A nanobody against a DUF721 domain-containing protein

The site on this DUF721 domain-containing protein, from the Bacteroidota/Chlorobiota group, mixes nonpolar helical faces with charged side chains, amides and short strands. A nanobody has to cover the greasy surface without leaving buried polar groups unpaired. All structures and effects described here came from computation rather than experiment.

Target sequence: MRRTNTEPLKDVIQRFLKIYGGDRKIKEIKLQNSWANVVGNNVDRQTEFIKISKSTFYVKLNSSVVKHELSMMKSKIIKRLNEEVGETLINEIVFL

Starting nanobody: EVQLVESGGGLVQAGGSLRLSCVASGIRVRNSILAWYRQPPGNERDWVATIILDYKEYADSVKGRFTVSRDNAKNTLYLQMNSLEPEDTATYYCWDEFSKIWGQGTLVTVSS

Structure prediction before any mutation:
């Protein structure tokens, strides 16, 4: 069975890390990527943007109803997001 | 569940252009490490292009002719292919590095 050669993509990622600030940046991208998996596609489609600063996950939602519902579930969402990257990367969510 | 669905392939004459699309669900295209690969008939899947945030890289064989981009609102990855050559004939796949998921592929045939 043929295998895909993964070396070029690995090299691209390493060059990205040298330019953009190392391993932490990749973990941040992965955690942000996991938002759709954690909250589901319907909620994700209502997400305007996500930003991480220090250990705080900032998210802006287009629906006040969804924002209210998610705000009641912060602890569960934080736990699931950190589990997706295998470490405690964030300790707070701020709904903007 | 992560899904990637490619489209936009077809038959095109050499020198022509095509734009491929990869619509994603279950991930955020903006916050992904995404790549295009292609598999010529009877050959291995070869890396074509990668996008990470605003950082882009291309295989030497396609530099200057292909452009990778994305539309965050549509959660879609694109590959703009210009000045197509018969050697570009392949099934094109999108790949998400975090989930390790491939799309189903879209066939591009470049006739001379």
């Amino acid at each position: 069975m043929r295998r895909t050669n993964t070396e070029p993509l690995k090299d691209v990622i390493q060059r990205f890390l040298k330019i953009y600030g190392g391993d932490r940046k990749i973990k941040e991208i992965k955690l942000q990527n996991s938002w759709a998996n954690v909250v589901g596609n319907n909620v994700d489609r209502q997400t305007e943007f996500i930003k991480i600063s220090k250990s705080t996950f900032y998210v802006k939602l287009n629906s006040s109803v969804v924002k209210h519902e998610l705000s009641m579930m912060k602890s569960k969402i934080i736990k699931r997001l950190n589990e997706e990257v295998g470490e405690t990367l964030i300790n707070e969510i701020v709904f903007l | 569940e992560v899904q990637l669905v490619e489209s936009g392939g077809g038959l095109v004459q050499a020198g022509g252009s095509l734009r491929l699309s990869c619509v994603a669900s279950g991930i955020r295209v903006r916050n992904s490490i995404l790549a295009w690969y292609r598999q010529p008939p009877g050959n291995e899947r070869d890396w074509v292009a990668t996008i990470i945030l605003d950082y882009k890289e291309y295989a030497d064989s396609v530099k200057g002719r292909f452009t990778v981009s994305r539309d965050n609102a549509k959660n879609t990855l694109y590959l703009q292919m210009n000045s197509l050559e018969p050697e570009d004939t392949a099934t094109y796949y999108c790949w998400d590095e975090f989930s390790k998921i491939w799309g189903q592929g879209t066939l591009v045939t470049v006739s001379s």

Numbering is sequential along each chain and follows no antibody scheme. Every replacement was made in the binder, on the best design so far, which I call the template.

The first design was R28L/T50M/E97F. In CDR1, R28 had formed a salt bridge with target D44, in CDR2 T50 lay against target L9 and V12, and in CDR3 E97 touched target L9 and I13. Predicted affinity went down. M50 and F97 both reached target I13, but L28 only grazed the target. Losing the arginine's contacts may have contributed, although binder R30 took over the salt bridge.

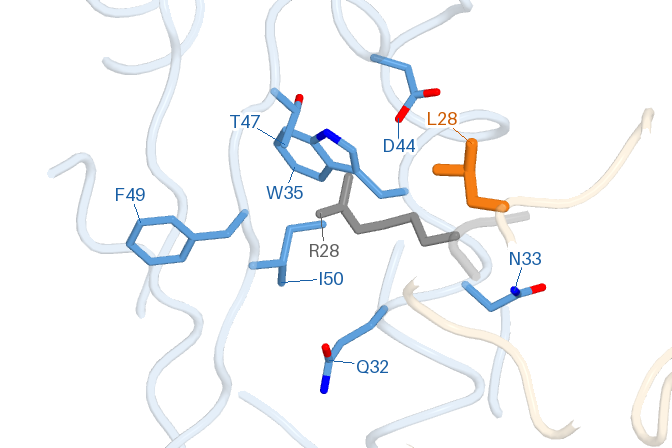
R28L near target N33, W35, D44 and I50, with the old side chain gray, the new one orange and target residues blue. Dashes in these pictures mark polar contacts in a single prediction; the text counts only contacts that most of the models share.

Next came N31Y/E97Y. N31, in CDR1, had hydrogen-bonded to target Q32 and N33, while E97 sat by the target's L9 and I13. The modelled interaction was strengthened, and this became the template. Y31 packed against target I50 and hydrogen-bonded to its backbone, Y97 touched target I13, and binder W95 met target L9. Either the tyrosine's longer reach at 31 or the removal of a charge from nonpolar surroundings at 97 could explain the gain.

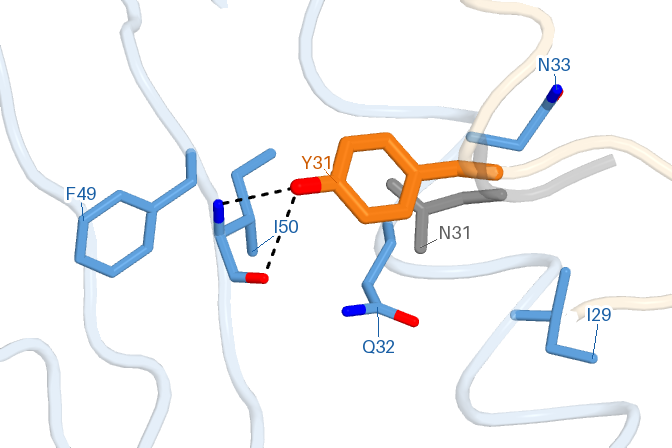
N31Y beside target Q32, N33 and I50.

R28N removed an arginine that now bonded to the backbone of target D44 and T47 as well as making its salt bridge. The computed verdict on binding was steady, and the template stayed. N28 hardly reached the target, but binder R30 found the backbone of target E48 and the side chain of F49, perhaps compensating.

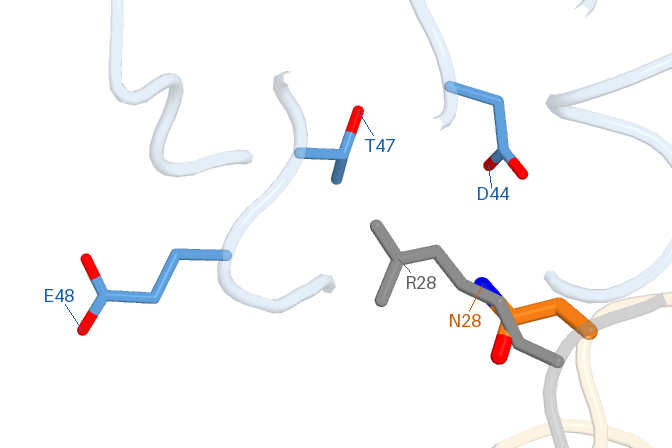
R28N near target D44, T47 and E48.

Y31L/T50S changed the tyrosine at target Q32, N33 and I50 and the threonine over target L9 and V12. The pair impaired predicted binding. L31 still touched target I50 but lost the hydrogen bond to it, and S50, a methyl group smaller, nearly lost touch with both its partners. Either loss could have mattered.

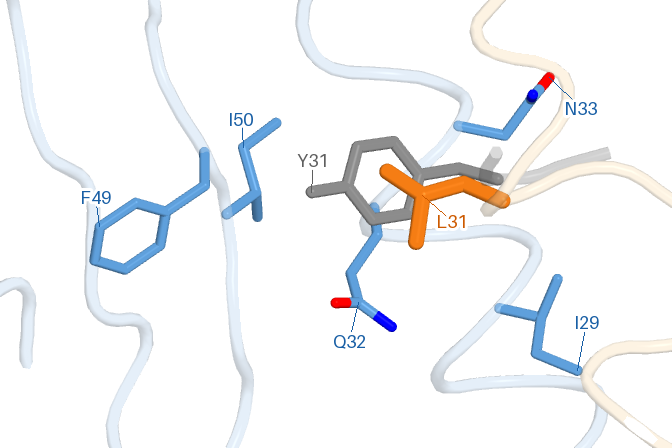
Y31L beside target Q32, N33 and I50.

R28T/Y55Q replaced the partner of target D44 and a CDR2 ring resting on target F16 and I19. Its computed effect was to weaken binding. Neither new side chain made much contact, and glutamine was probably a poor cover for that nonpolar patch.

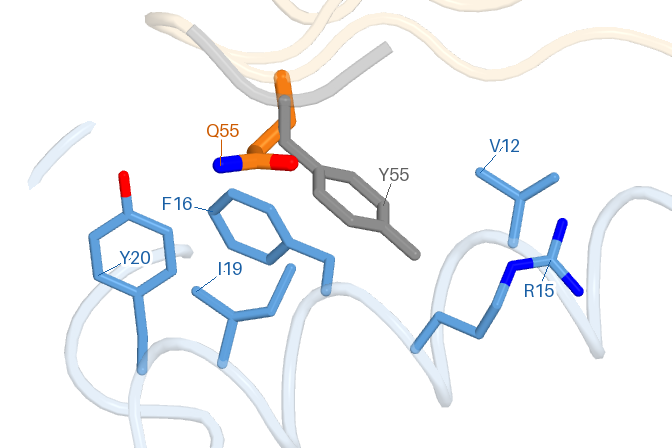
Y55Q near target F16, I19 and Y20.

I52T altered a CDR2 isoleucine that leaned on target F16. Predicted affinity fell sharply. T52 still touched that ring, so the contacts alone do not explain the drop. I suspect that a hydroxyl and a smaller nonpolar surface suited this hydrophobic spot badly.

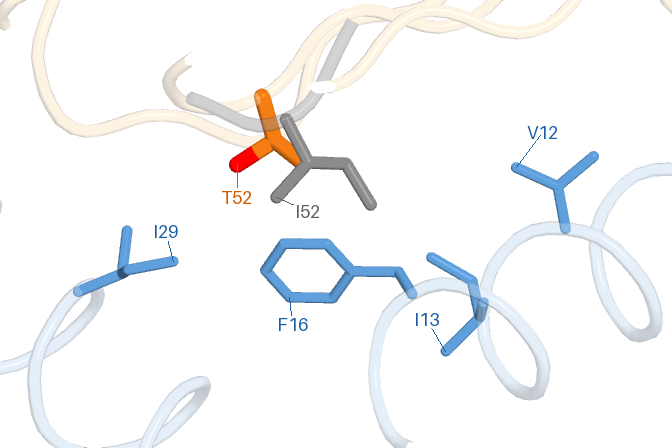
I52T among target V12, I13, F16 and I29.

R28K/Y97F made conservative changes opposite target D44 and I13, respectively. The modelled interaction was preserved, and the template was kept. K28 retained the salt bridge and backbone bond to target D44, and F97 still met target I13, suggesting that neither the guanidinium nor the hydroxyl was essential.

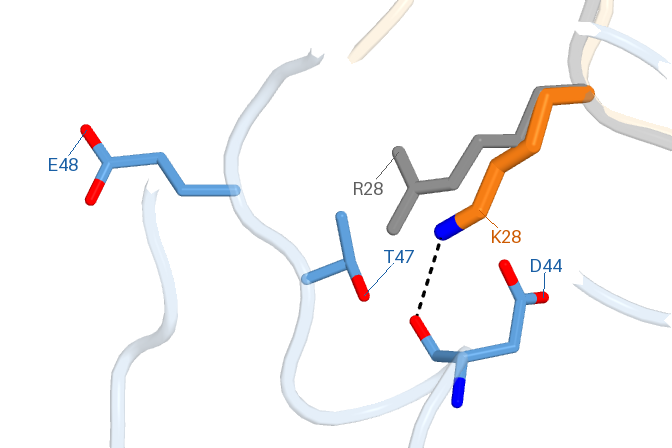
R28K near target D44, T47 and E48.

F98M replaced the CDR3 ring lying across target I26, I29, K30 and N33. Computed binding worsened. M98 held only I29 and K30 of these, and binder Y31 lost its bond to target N33. A flexible chain probably could not fill the space as the flat ring had.

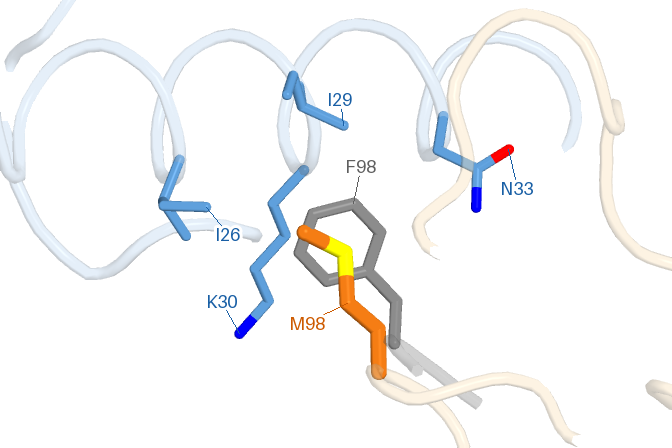
F98M against target I26, I29, K30 and N33.

G26F/I52W/Y97M changed a CDR1 glycine with no steady contact, along with the residues on target F16 and I13. It severely impaired predicted binding, and no reliable complex emerged. Tryptophan may have been too bulky at 52, but the three effects cannot be separated.

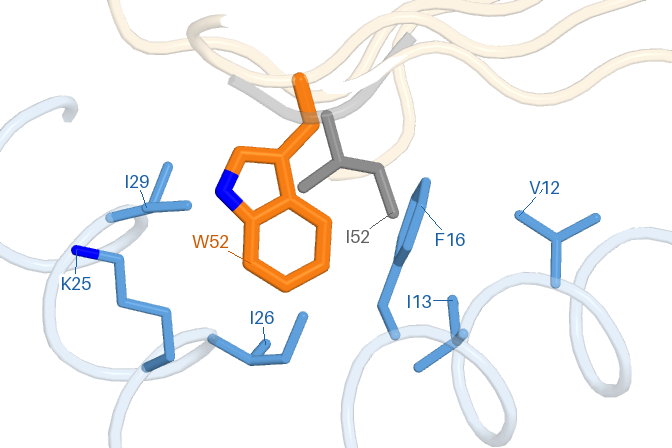
I52W among target I13, F16 and I29.

L53K put a charge in place of a CDR2 leucine touching target F16 and I29. It left predicted binding about as it was, and was not carried forward. K53 kept only the contact with target I29, presumably through its aliphatic stem, with the amine free to face solvent.

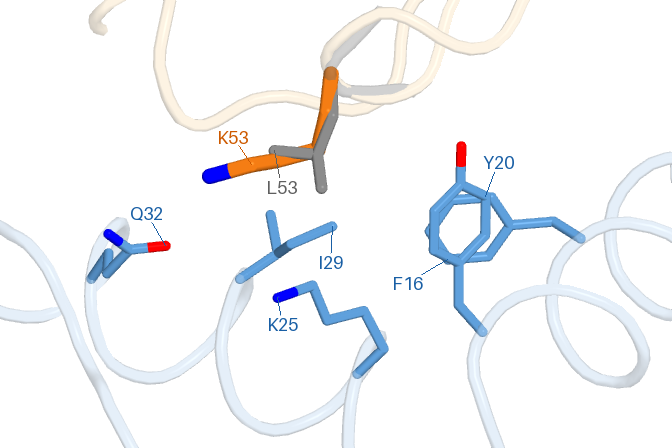
L53K near target F16, K25 and I29.

Y55F/Y97T altered the tyrosine on target F16 and I19 and the one on target I13. Predicted affinity dropped steeply, and the nanobody could not be placed with confidence. No contacts were therefore available to tell the lost hydroxyl at 55 from the lost ring at 97.

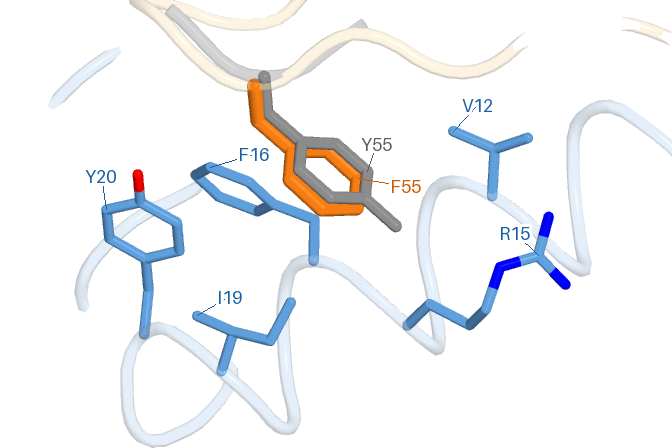
Y55F near target F16, I19 and Y20.

R28N/Y31T/I52L changed the partners of target D44, I50 and F16 together. The modelled interaction was greatly weakened, with no trustworthy binding arrangement. Since R28N alone had been tolerated on this template, the other replacements or the combination were the likelier cause.

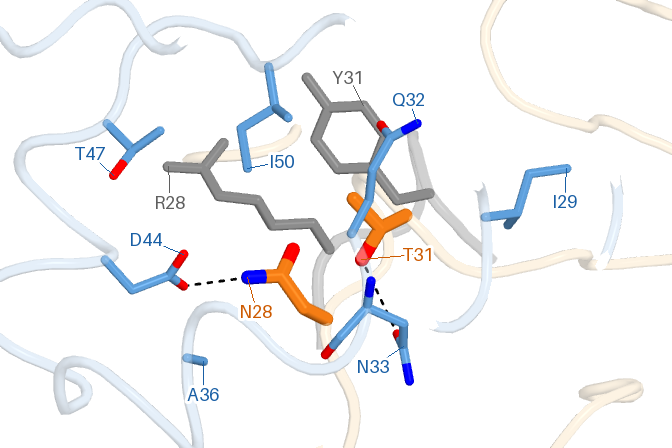
Y31T and R28N near target Q32, N33, D44 and I50.

In I33D/E57S, the binder's I33 in CDR1 had touched target I26, and its E57 in CDR2 had lain on target V12 and paired with R15. The computed verdict was much worse, and the docking was uncertain. Burying aspartate beside a hydrophobic helix face would be costly, though that replacement was not tested alone.

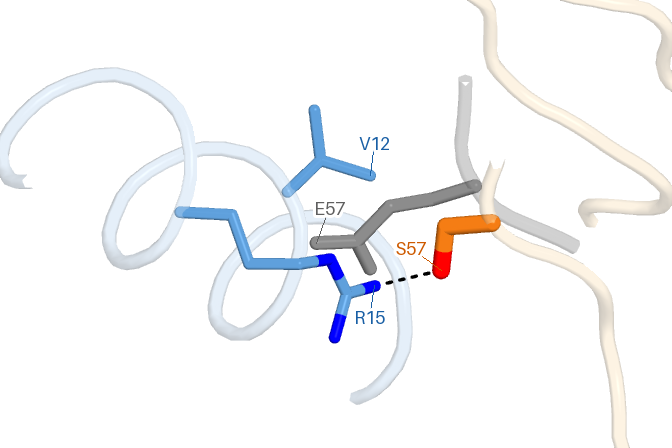
E57S near target V12 and R15.

I52F/Y55L moved aromatic bulk between two residues on target F16, the tyrosine also touching target I19. This strongly impaired predicted binding, even though both new side chains kept their partners and reached target Y20. Binder L53 lost target F16 and I29, so the loop may have been pushed out of its fit.

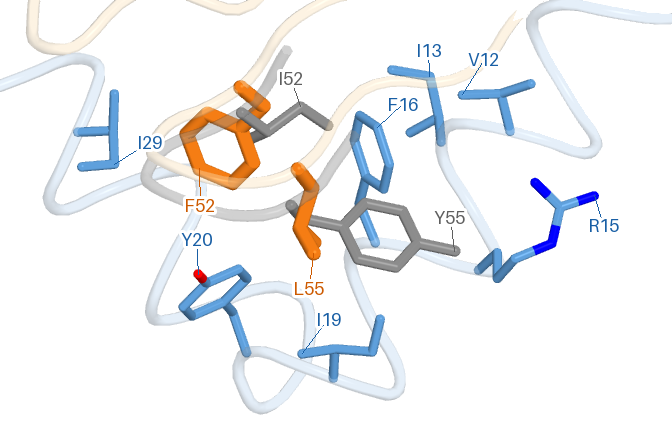
Y55L and I52F around target F16, I19, Y20 and I29.

G26D/Y31K/Y55L replaced the glycine, which had no steady partner, and the tyrosines on target I50 and F16. The predicted effect was to weaken binding greatly, leaving no dependable model of the complex. Losing two contacting rings was a plausible cause, but so was the change at the glycine.

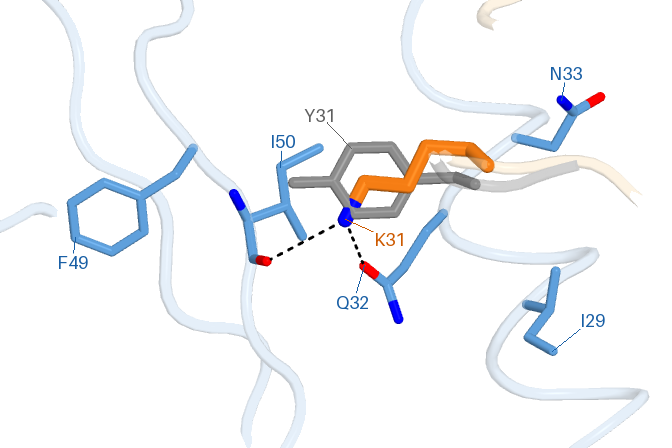
Y31K beside target Q32, N33 and I50.

L53M/K56I/Y97V changed the leucine on target F16 and I29, a CDR2 lysine without steady contacts, and the tyrosine on target I13. Predicted affinity went up, making this the template. M53 touched target K25 and I29, V97 touched target L9, and I56 found no steady partner. Binder I52 and Y55 also gained target I13 and V12, respectively, so the face may have seated better overall, with no single replacement clearly responsible.

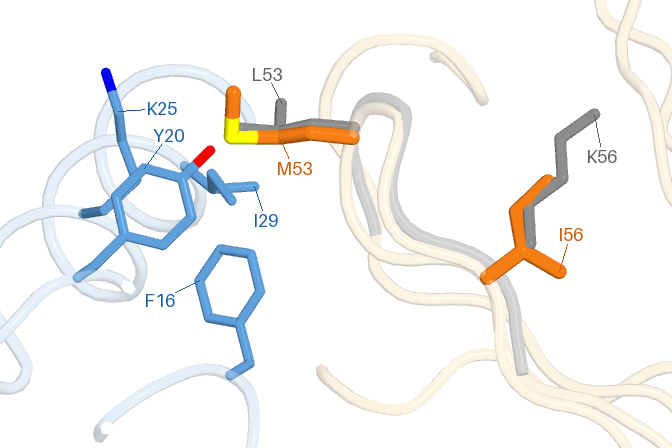
L53M and K56I near target F16, Y20, K25 and I29.

R28N was then made on this template, where the arginine still held target D44 and T47. The modelled interaction was greatly weakened. N28 again made little contact, but this time binder R30 gained nothing, and binder I33 and M53 lost target I26 and K25. The earlier tolerance may have depended on compensation that was missing here.

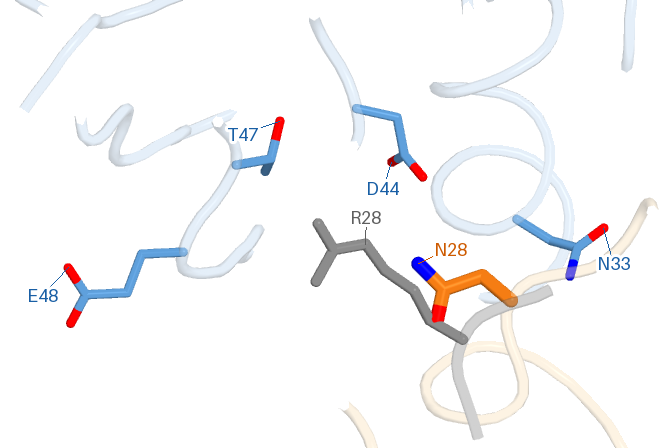
R28N near target N33, D44 and T47.

E57W replaced the glutamate that lay on target V12 and formed a salt bridge with R15. Computed binding improved, and the replacement was kept. W57 spread over target V12, R15, F16 and I19, while binder M53 gained target F16 and Y20. The broad indole apparently offered more than the ion pair, which water would have partly screened.

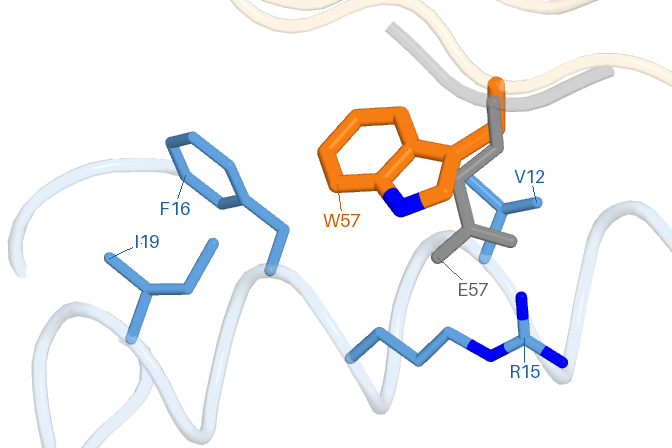
E57W against target V12, R15, F16 and I19.

That design was the best overall. It carried N31Y/L53M/K56I/E57W/E97V, had a confidently modelled interface, and was predicted to bind far better than the start.

Final nanobody: EVQLVESGGGLVQAGGSLRLSCVASGIRVRYSILAWYRQPPGNERDWVATIIMDYIWYADSVKGRFTVSRDNAKNTLYLQMNSLEPEDTATYYCWDVFSKIWGQGTLVTVSS

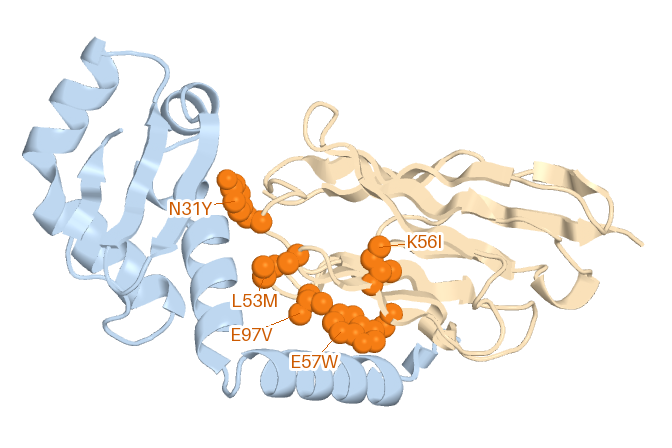
The final complex, with the target pale blue, the binder pale orange and side chains that differ from the start as orange spheres.

The predictions favor broad nonpolar coverage of target V12, F16, I19 and I29. On the binder, that means isoleucine at 52, tryptophan at 57 and phenylalanine at 98, each supported by a single replacement. Tyrosine at 55, threonine at 50 and a nonpolar residue at 33 look worth keeping, on evidence from combined changes only. Position 53 is more permissive, and both improving designs that changed 97 put an uncharged residue there. Binder W47 and W95 extend the coverage to target P8 and L9.

At the polar end, the predictions favor a long cation at binder 28 for target D44, and tyrosine at 31 to reach the backbone of target I50. They argue against shortening 28, removing the rings at 31, 55 or 98, or reshaping 52, where every substitute tried belonged to a design with much weaker predicted binding.